# Antibody replacements against a PLAT domain-containing protein

Target, a PLAT domain-containing protein from Euteleostomi: VLVPVKYEVIVVTGSQKGSGTDANVHITIFGVNGDSGKRRLKQKFRNLFERGSTDRFYLEILELGELKKVWIEHDSSGISPGWLVERVEITNSATGITTNFPCGKWLDKNKGDQLTWRELFPRS

Starting antibody Fv, numbered sequentially along each chain: VH: QVQLVQSGAEVKKPGASVKVSCKAFGYTFTDYRIHWVRQAPGQGLEWVGWIATEEDFANYAQKFQGRVTMTRDTSISTAYMELSRLRSDDTAVYYCARETPYRYRPNVLEYWGQGTMVTVSS VL: DIQMTQSPSSVSASVGDRVTIACRASQSVGNYFNWYQQRPGKAPQLLIYAASYLQSGVPSRFSGSGSGTDFTLTINSLQPEDFATYYCQQRKRYPWTFGGGTKLEIK

Predicted starting complex, target first:
Amino acid sequence: VLVPVKYEVIVVTGSQKGSGTDANVHITIFGVNGDSGKRRLKQKFRNLFERGSTDRFYLEILELGELKKVWIEHDSSGISPGWLVERVEITNSATGITTNFPCGKWLDKNKGDQLTWRELFPRS
Amino acid sequence: QVQLVQSGAEVKKPGASVKVSCKAFGYTFTDYRIHWVRQAPGQGLEWVGWIATEEDFANYAQKFQGRVTMTRDTSISTAYMELSRLRSDDTAVYYCARETPYRYRPNVLEYWGQGTMVTVSS
Amino acid sequence: DIQMTQSPSSVSASVGDRVTIACRASQSVGNYFNWYQQRPGKAPQLLIYAASYLQSGVPSRFSGSGSGTDFTLTINSLQPEDFATYYCQQRKRYPWTFGGGTKLEIK
Repeated sequence: VLVPVKYEVIVVTGSQKGSGTDANVHITIFGVNGDSGKRRLKQKFRNLFERGSTDRFYLEILELGELKKVWIEHDSSGISPGWLVERVEITNSATGITTNFPCGKWLDKNKGDQLTWRELFPRS
Repeated sequence: QVQLVQSGAEVKKPGASVKVSCKAFGYTFTDYRIHWVRQAPGQGLEWVGWIATEEDFANYAQKFQGRVTMTRDTSISTAYMELSRLRSDDTAVYYCARETPYRYRPNVLEYWGQGTMVTVSS
Repeated sequence: DIQMTQSPSSVSASVGDRVTIACRASQSVGNYFNWYQQRPGKAPQLLIYAASYLQSGVPSRFSGSGSGTDFTLTINSLQPEDFATYYCQQRKRYPWTFGGGTKLEIK
């Protein structure tokens, strides 16, 4: 039986010059019991994903069980869309179980592998 | 400078309720959760739970579920913890603490209030 | 619940001594683990986070080590201000739990 749970999603943006993004950011969270679907990471009246920031979101998702991976992405909209993602950390607010998803890579059409998405896997 | 200032000591009878306040200074209140931790006289620390400050959403240790309510008033940067149906073993110093996300594993209790002594005696 | 077991419960030591405090978790907590210092009559203060990283302002004579289930706090060359009670804490899952404390007393 699956019930809704608030998942805490923490996104850490790199501190290098230009690391922040103005683009629309989405996440999909995958667990052994299913996935979240594509979810917009947005908060009213906040400047999100600025250089060096840590941004916290609460998403209500049917219980996913053990987390397997995340898909983090942006749509390259806005003036400065490139984004350096340090990591994503996700906590099941009902159990307190915390899973880390390191990244350390650019999501930028004009840098590196030129991808605007990343598939991230748990690390301790 | 980050500072958390708590309400004064309380003396209560068994069965009553107590509401402790924690006023935040020196930072943007709605950016960080507030945790509550208690310490019985001569004893160790016990986590009670936390409240998100940007919305009225809280998580409580199972031991306190049904007896504790955490709230906040963002207009005055203040968090509250109310504990009901008090028992003598609820006698403790109650601390509020702000978590601070760090780059390498946030959710540490970096800044603590001065503590509020709650005494439950008949 | 994850039980955090500290040893010893108290230790007497002299200024200049090296002291080691142990903490064991009843199941793996990875590096979701902190140390706090509490001086008499004061609130706890964060000392070490993520098992081994010193909080800003903490002297380098403090160090933490370990991961998983076994953790150690070491204080080299004790100073008078180090006489306090030390608590370990896990944040891997709810409820967050603390060790029973280790009281460090002046000999």

Every structure and outcome here is predicted; none comes from measurement.

## Light CDR3 and heavy CDR3

Q: In step 1, would light R91Y tighten or loosen the grip on the target?

A: Loosen it, by prediction, so the starting design remains the baseline. Light R91 forms a salt bridge with target E89, which tyrosine cannot do. The variant has no reliably modelled pose, so the lost charge is only a possible cause.

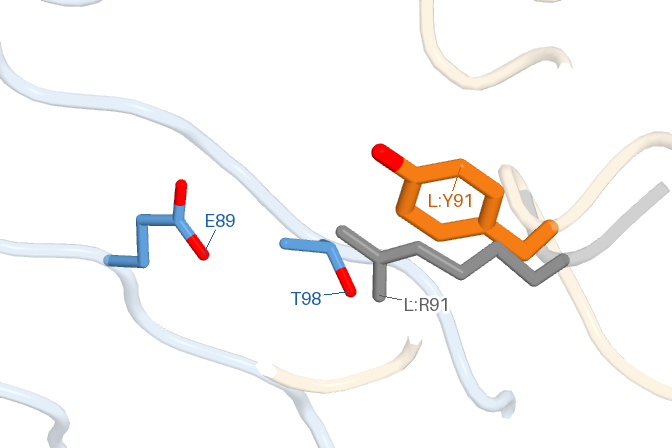
Light R91Y near target E89 and T98, with the old side chain gray, the new one orange and target residues blue. The close-ups each come from a single predicted structure, whose polar contacts are dashed; the text counts only contacts that most of the models share.

Q: In the computational model, does step 2, light R93Q, tighten or loosen the complex?

A: It loosens the complex and is dropped. Light R93 rests against target I97. With glutamine, the antibody cannot be placed with confidence, leaving the cause unclear.

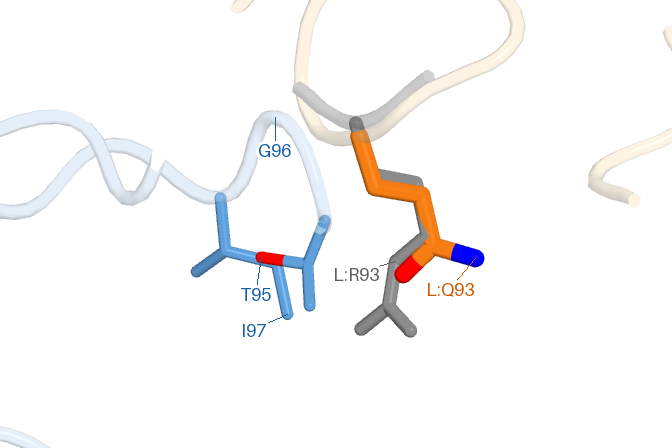
Light R93Q beside target T95, G96 and I97.

Q: What does step 3, heavy R103Y with light R93L, do to predicted target engagement?

A: It probably weakens it, and neither replacement is kept. In the baseline, heavy R103 hydrogen-bonds to target S15 and pairs with target E86, while light R93 lies against target I97. Losing the salt bridge may matter, but the new pose is uncertain and the two effects cannot be separated.

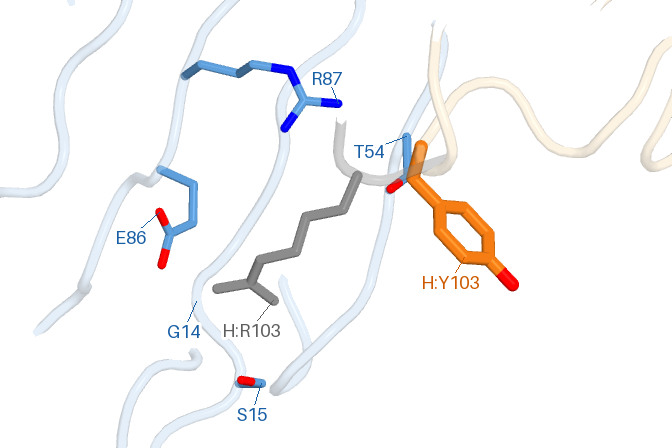
Heavy R103Y near target S15, E86 and R87.

Q: Does step 4, heavy P101L, leave the target bound more firmly than the baseline does?

A: Yes, far more firmly in the model, and it becomes the baseline. Proline in this CDR3 position touches target T54; leucine keeps that contact and also reaches target R56. Its longer nonpolar side chain plausibly covers these strand residues better, outweighing the loss of the hydrogen bond from heavy R103 to target S15.

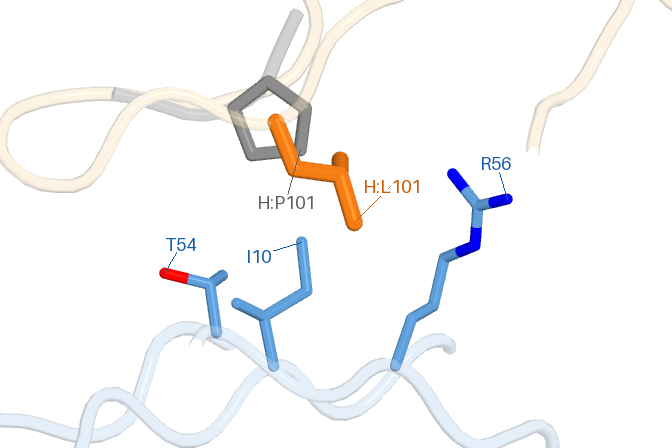
Heavy P101L with target I10, T54 and R56.

## The CDR1 loops and heavy CDR3

Q: Is predicted binding enhanced by step 5, heavy R33Q?

A: Yes, enhanced, and the replacement is carried forward. Heavy R33, in CDR1, forms a salt bridge with target E8 but sits near the like charge of target R56. Glutamine hydrogen-bonds to target E8 instead, preserving the hydrogen bond to target Y58 and the packing against target R56. Relief of repulsion is the likely benefit. Heavy E54 also gains a salt bridge with target R46, and heavy E55 now meets target Y58.

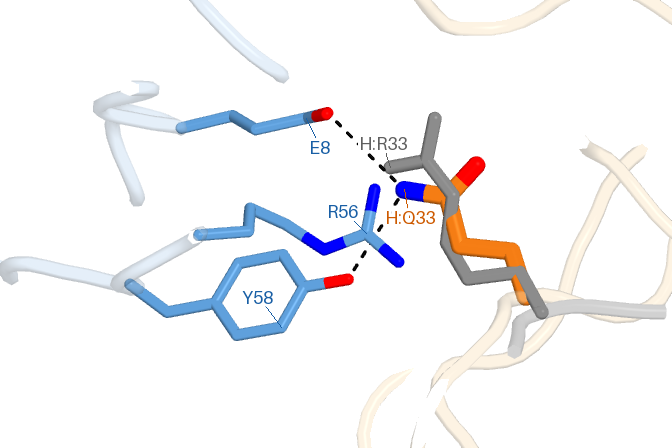
Heavy R33Q with target E8, R56 and Y58.

Q: Would step 6, heavy Y104H with light Y32V, tighten or loosen the grip?

A: Loosen it, the model suggests, so the baseline stands. Heavy position 104 keeps its backbone hydrogen bond to target R87. In light CDR1, Y32 hydrogen-bonds to target E89 and leans on target T98, whereas valine makes no lasting contact. Heavy E55 also leaves target Y58. The shorter light side chain is a plausible cause, though this step does not isolate it.

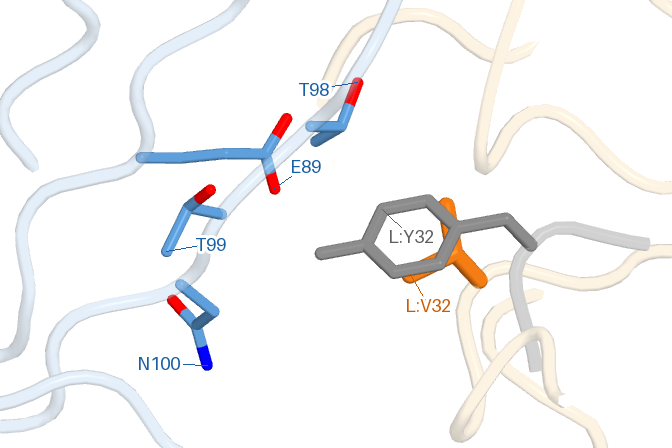
Light Y32V near target E89, T98 and N100.

Q: In the model, does step 7, heavy L101N, tighten or loosen the complex?

A: It loosens it greatly, and leucine stays. Where leucine lies across target T54 and R56, asparagine only grazes T54. Heavy R103 also loses contact with target V12, and heavy N107 its hydrogen bond to target E8. Together with the proline result, this suggests that the position needs both reach and nonpolar surface.

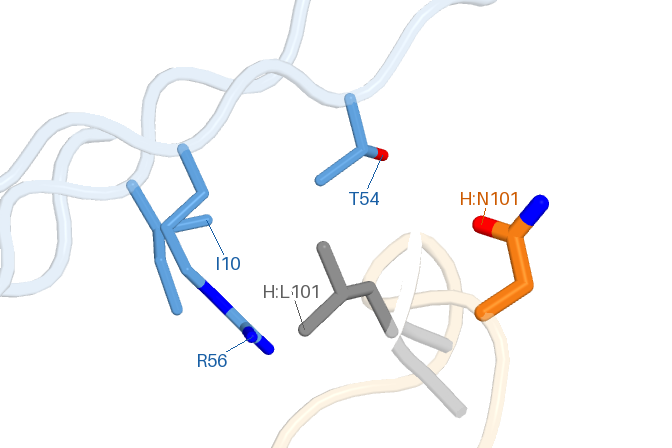
Heavy L101N with target I10, T54 and R56.

Q: What is the predicted consequence of step 8, heavy Q33F, for engagement?

A: Probably much weaker engagement, so glutamine is retained. Phenylalanine presses against target R56 and Y58 but cannot supply glutamine's hydrogen bonds to target E8 and Y58. Heavy A52 and E55 part from target Y58, and heavy N107 from target E8, although light Y32 gains a hydrogen bond to the backbone of target N100. A bulky ring seems to disrupt this polar cluster.

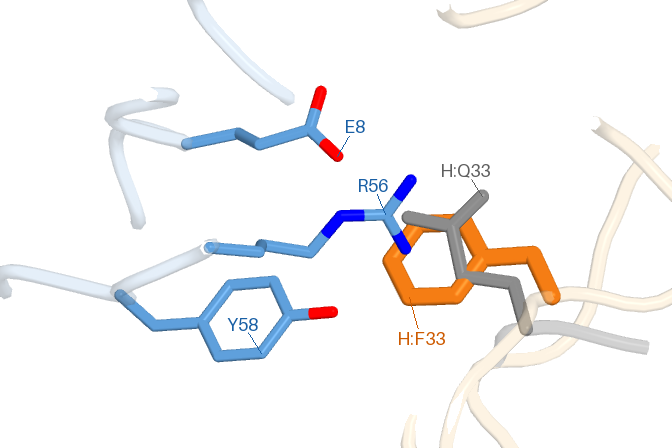
Heavy Q33F with target E8, R56 and Y58.

Q: Is step 9, light Y32P, expected to hold the target more firmly than the baseline?

A: No, less firmly, and it is set aside. Proline gives up tyrosine's hydrogen bond to target E89 and its contact with target T98, finding no stable substitute. Heavy E55 again leaves target Y58. Like valine, proline appears too short to span the gap.

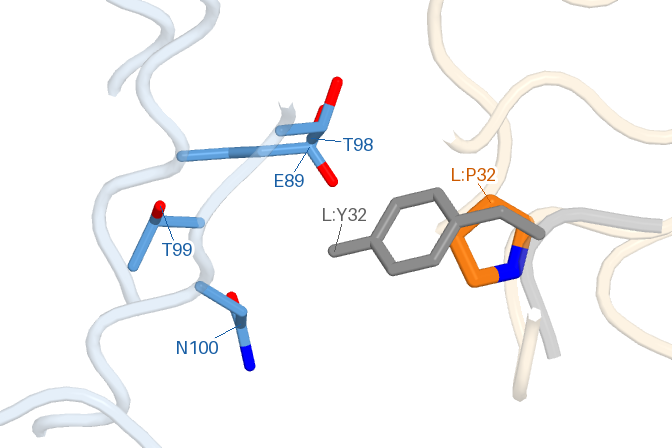
Light Y32P near target E89, T98 and N100.

## Across the CDR3 loops

Q: Is modelled binding enhanced by step 10, light Y94R?

A: No, it is sharply diminished, so tyrosine stays. Light Y94 lies along target S93, T95 and G96, with a backbone-to-backbone hydrogen bond to T95. Arginine gains a salt bridge with target E8, but its packing shrinks to target G96 and the backbone bond shifts there too. Heavy N107 loses its bond to target E8. The new charge pair apparently cannot repay the ring's lost fit.

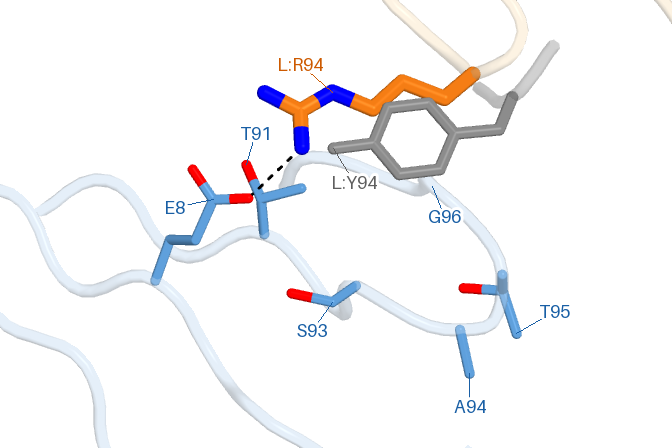
Light Y94R with target E8, S93, T95 and G96.

Q: Would step 11, heavy R103V, tighten or loosen the predicted grip?

A: Loosen it, leaving the baseline as it is. Valine preserves the contact with target V12 and the backbone hydrogen bond to target R87. It forfeits arginine's salt bridge with target E86 and its hydrogen bonds to the backbone of target T13 and G52, and heavy W50 separates from target Y58. Arginine's long, charged side chain probably supplies what packing alone cannot.

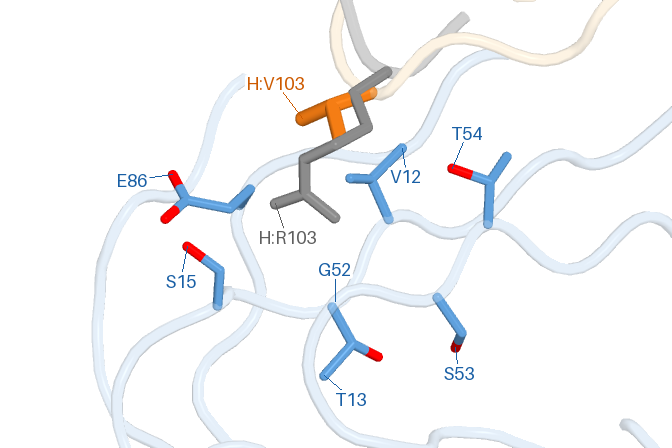
Heavy R103V among target V12, T13, G52 and E86.

Q: In the model, does step 12, light R93Q on the current baseline, tighten or loosen the complex?

A: Neither; the complex is about as tight, and arginine stays. Either side chain rests on target I97, and light R91 gains a hydrogen bond to target T98. The contrast with step 2 suggests that the intervening heavy replacements make this change easier to tolerate.

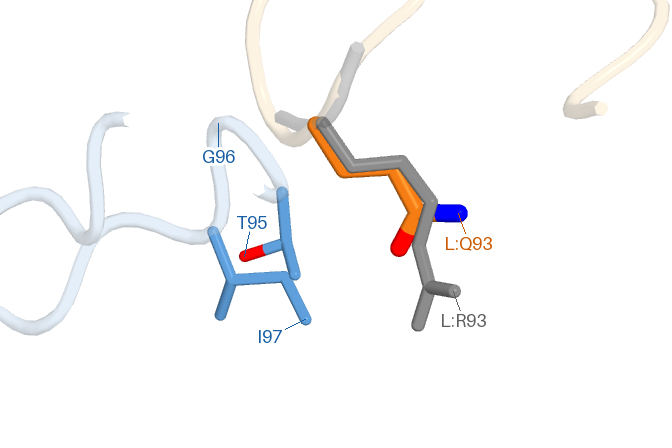
Light R93Q beside target T95, G96 and I97.

Q: How is step 13, light R91G with light Y94M, predicted to affect engagement?

A: It probably weakens it severely, and both are dropped. Baseline light R91 only brushes target E89, T91, G96 and T98, while light Y94 fits against target S93, T95 and G96. Glycine may make the loop floppier and methionine lacks a flat ring, but no dependable pose emerges and neither can be singled out.

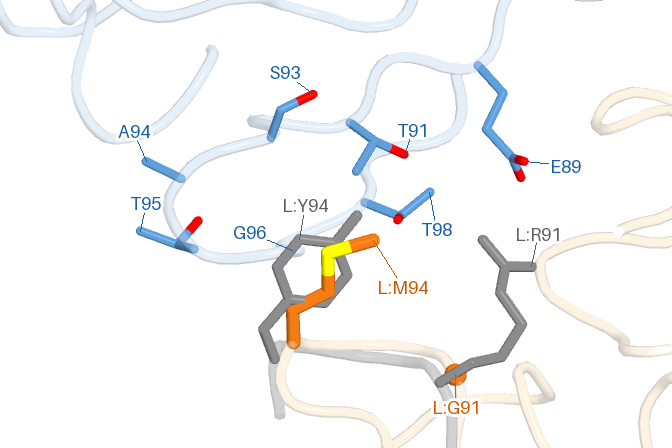
Light R91G and Y94M laid onto the baseline's pose, near target E89, S93, T95, G96 and T98.

Q: Does step 14, heavy E99D with light R91K, leave the target more firmly bound?

A: Yes, more firmly by prediction, and both enter the baseline. Each shortens a side chain while preserving its charge. Heavy D99, like glutamate, pairs with target R56 and sits near the like charge of target E8. Light K91 skims target G96 and T98, no longer reaching E89 or T91, and heavy E55 loses contact with target Y58. These contacts do not explain the gain, and neither replacement can be credited alone.

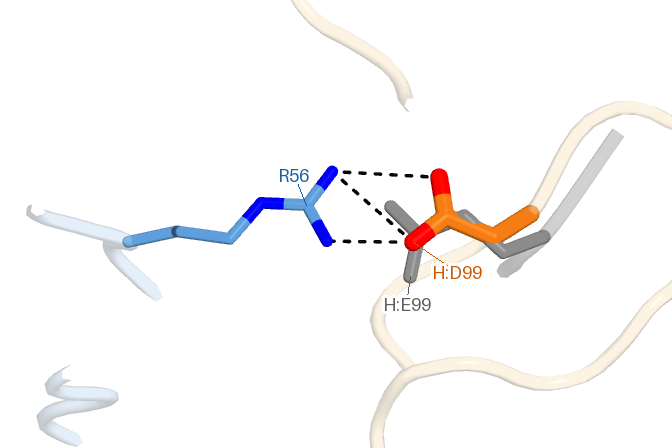
Heavy E99D beside target R56.

## Heavy CDR2 and light CDR3

Q: Is computed binding enhanced by step 15, heavy A52Y?

A: No, diminished, so alanine remains in this CDR2 position. Both residues touch target Y58, but with tyrosine, heavy W50 loses contact with target Y58 and heavy N59 with target S93. The larger side chain may crowd its neighbors.

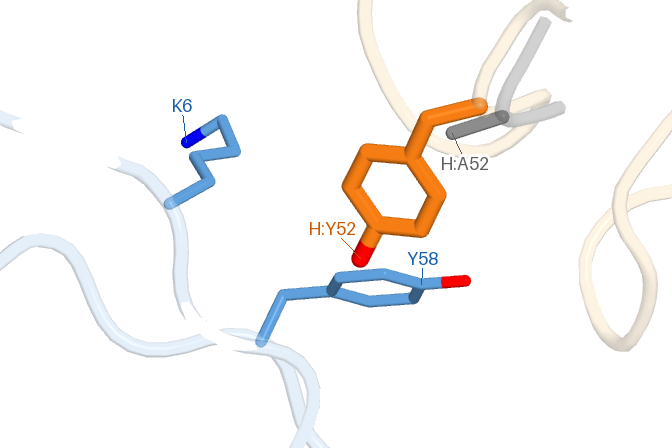
Heavy A52Y with target K6 and Y58.

Q: Would step 16, light R93Q now alongside light K91, tighten or loosen the grip?

A: Neither, likely, according to the model, and it is not adopted. Glutamine lies against target I97 as arginine does, so this contact seems not to need a charge in this baseline.

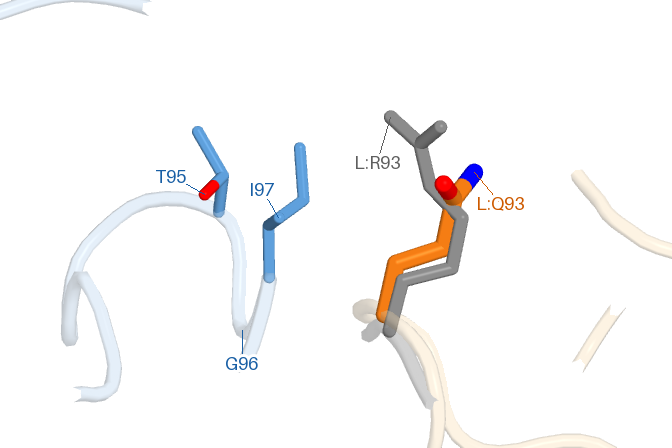
Light R93Q near target T95, G96 and I97.

## The whole interface

The best design overall carries heavy R33Q, E99D and P101L with light R91K. It has a confidently modelled interface and is predicted to bind far better than the start.

Final sequence: VH: QVQLVQSGAEVKKPGASVKVSCKAFGYTFTDYQIHWVRQAPGQGLEWVGWIATEEDFANYAQKFQGRVTMTRDTSISTAYMELSRLRSDDTAVYYCARDTLYRYRPNVLEYWGQGTMVTVSS VL: DIQMTQSPSSVSASVGDRVTIACRASQSVGNYFNWYQQRPGKAPQLLIYAASYLQSGVPSRFSGSGSGTDFTLTINSLQPEDFATYYCQQKKRYPWTFGGGTKLEIK

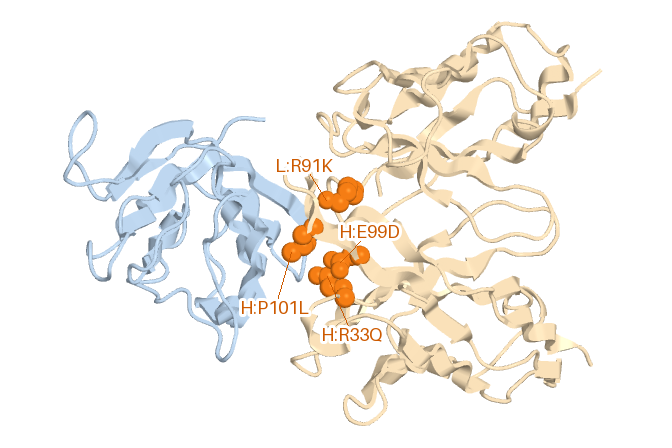
The final complex, with the target pale blue, the antibody pale orange and side chains that differ from the start as orange spheres.

The predictions favor a nonpolar side chain with leucine's reach at heavy 101, covering target T54 and R56, and a neutral hydrogen-bonding one at heavy 33, linking target E8 and Y58. They also favor arginine at heavy 103 for target E86 and nearby backbone, a small residue at heavy 52, and tyrosines at light 32 and 94, against target T98 and the loop around target T95. Heavy D99 and light K91 are favored as a pair, while light 93 accepts glutamine in the later baselines.

The models argue against bulky rings at heavy 33 and 52, a short polar residue at heavy 101, short side chains at heavy 103 or light 32, and trading the ring of light Y94 for a salt bridge.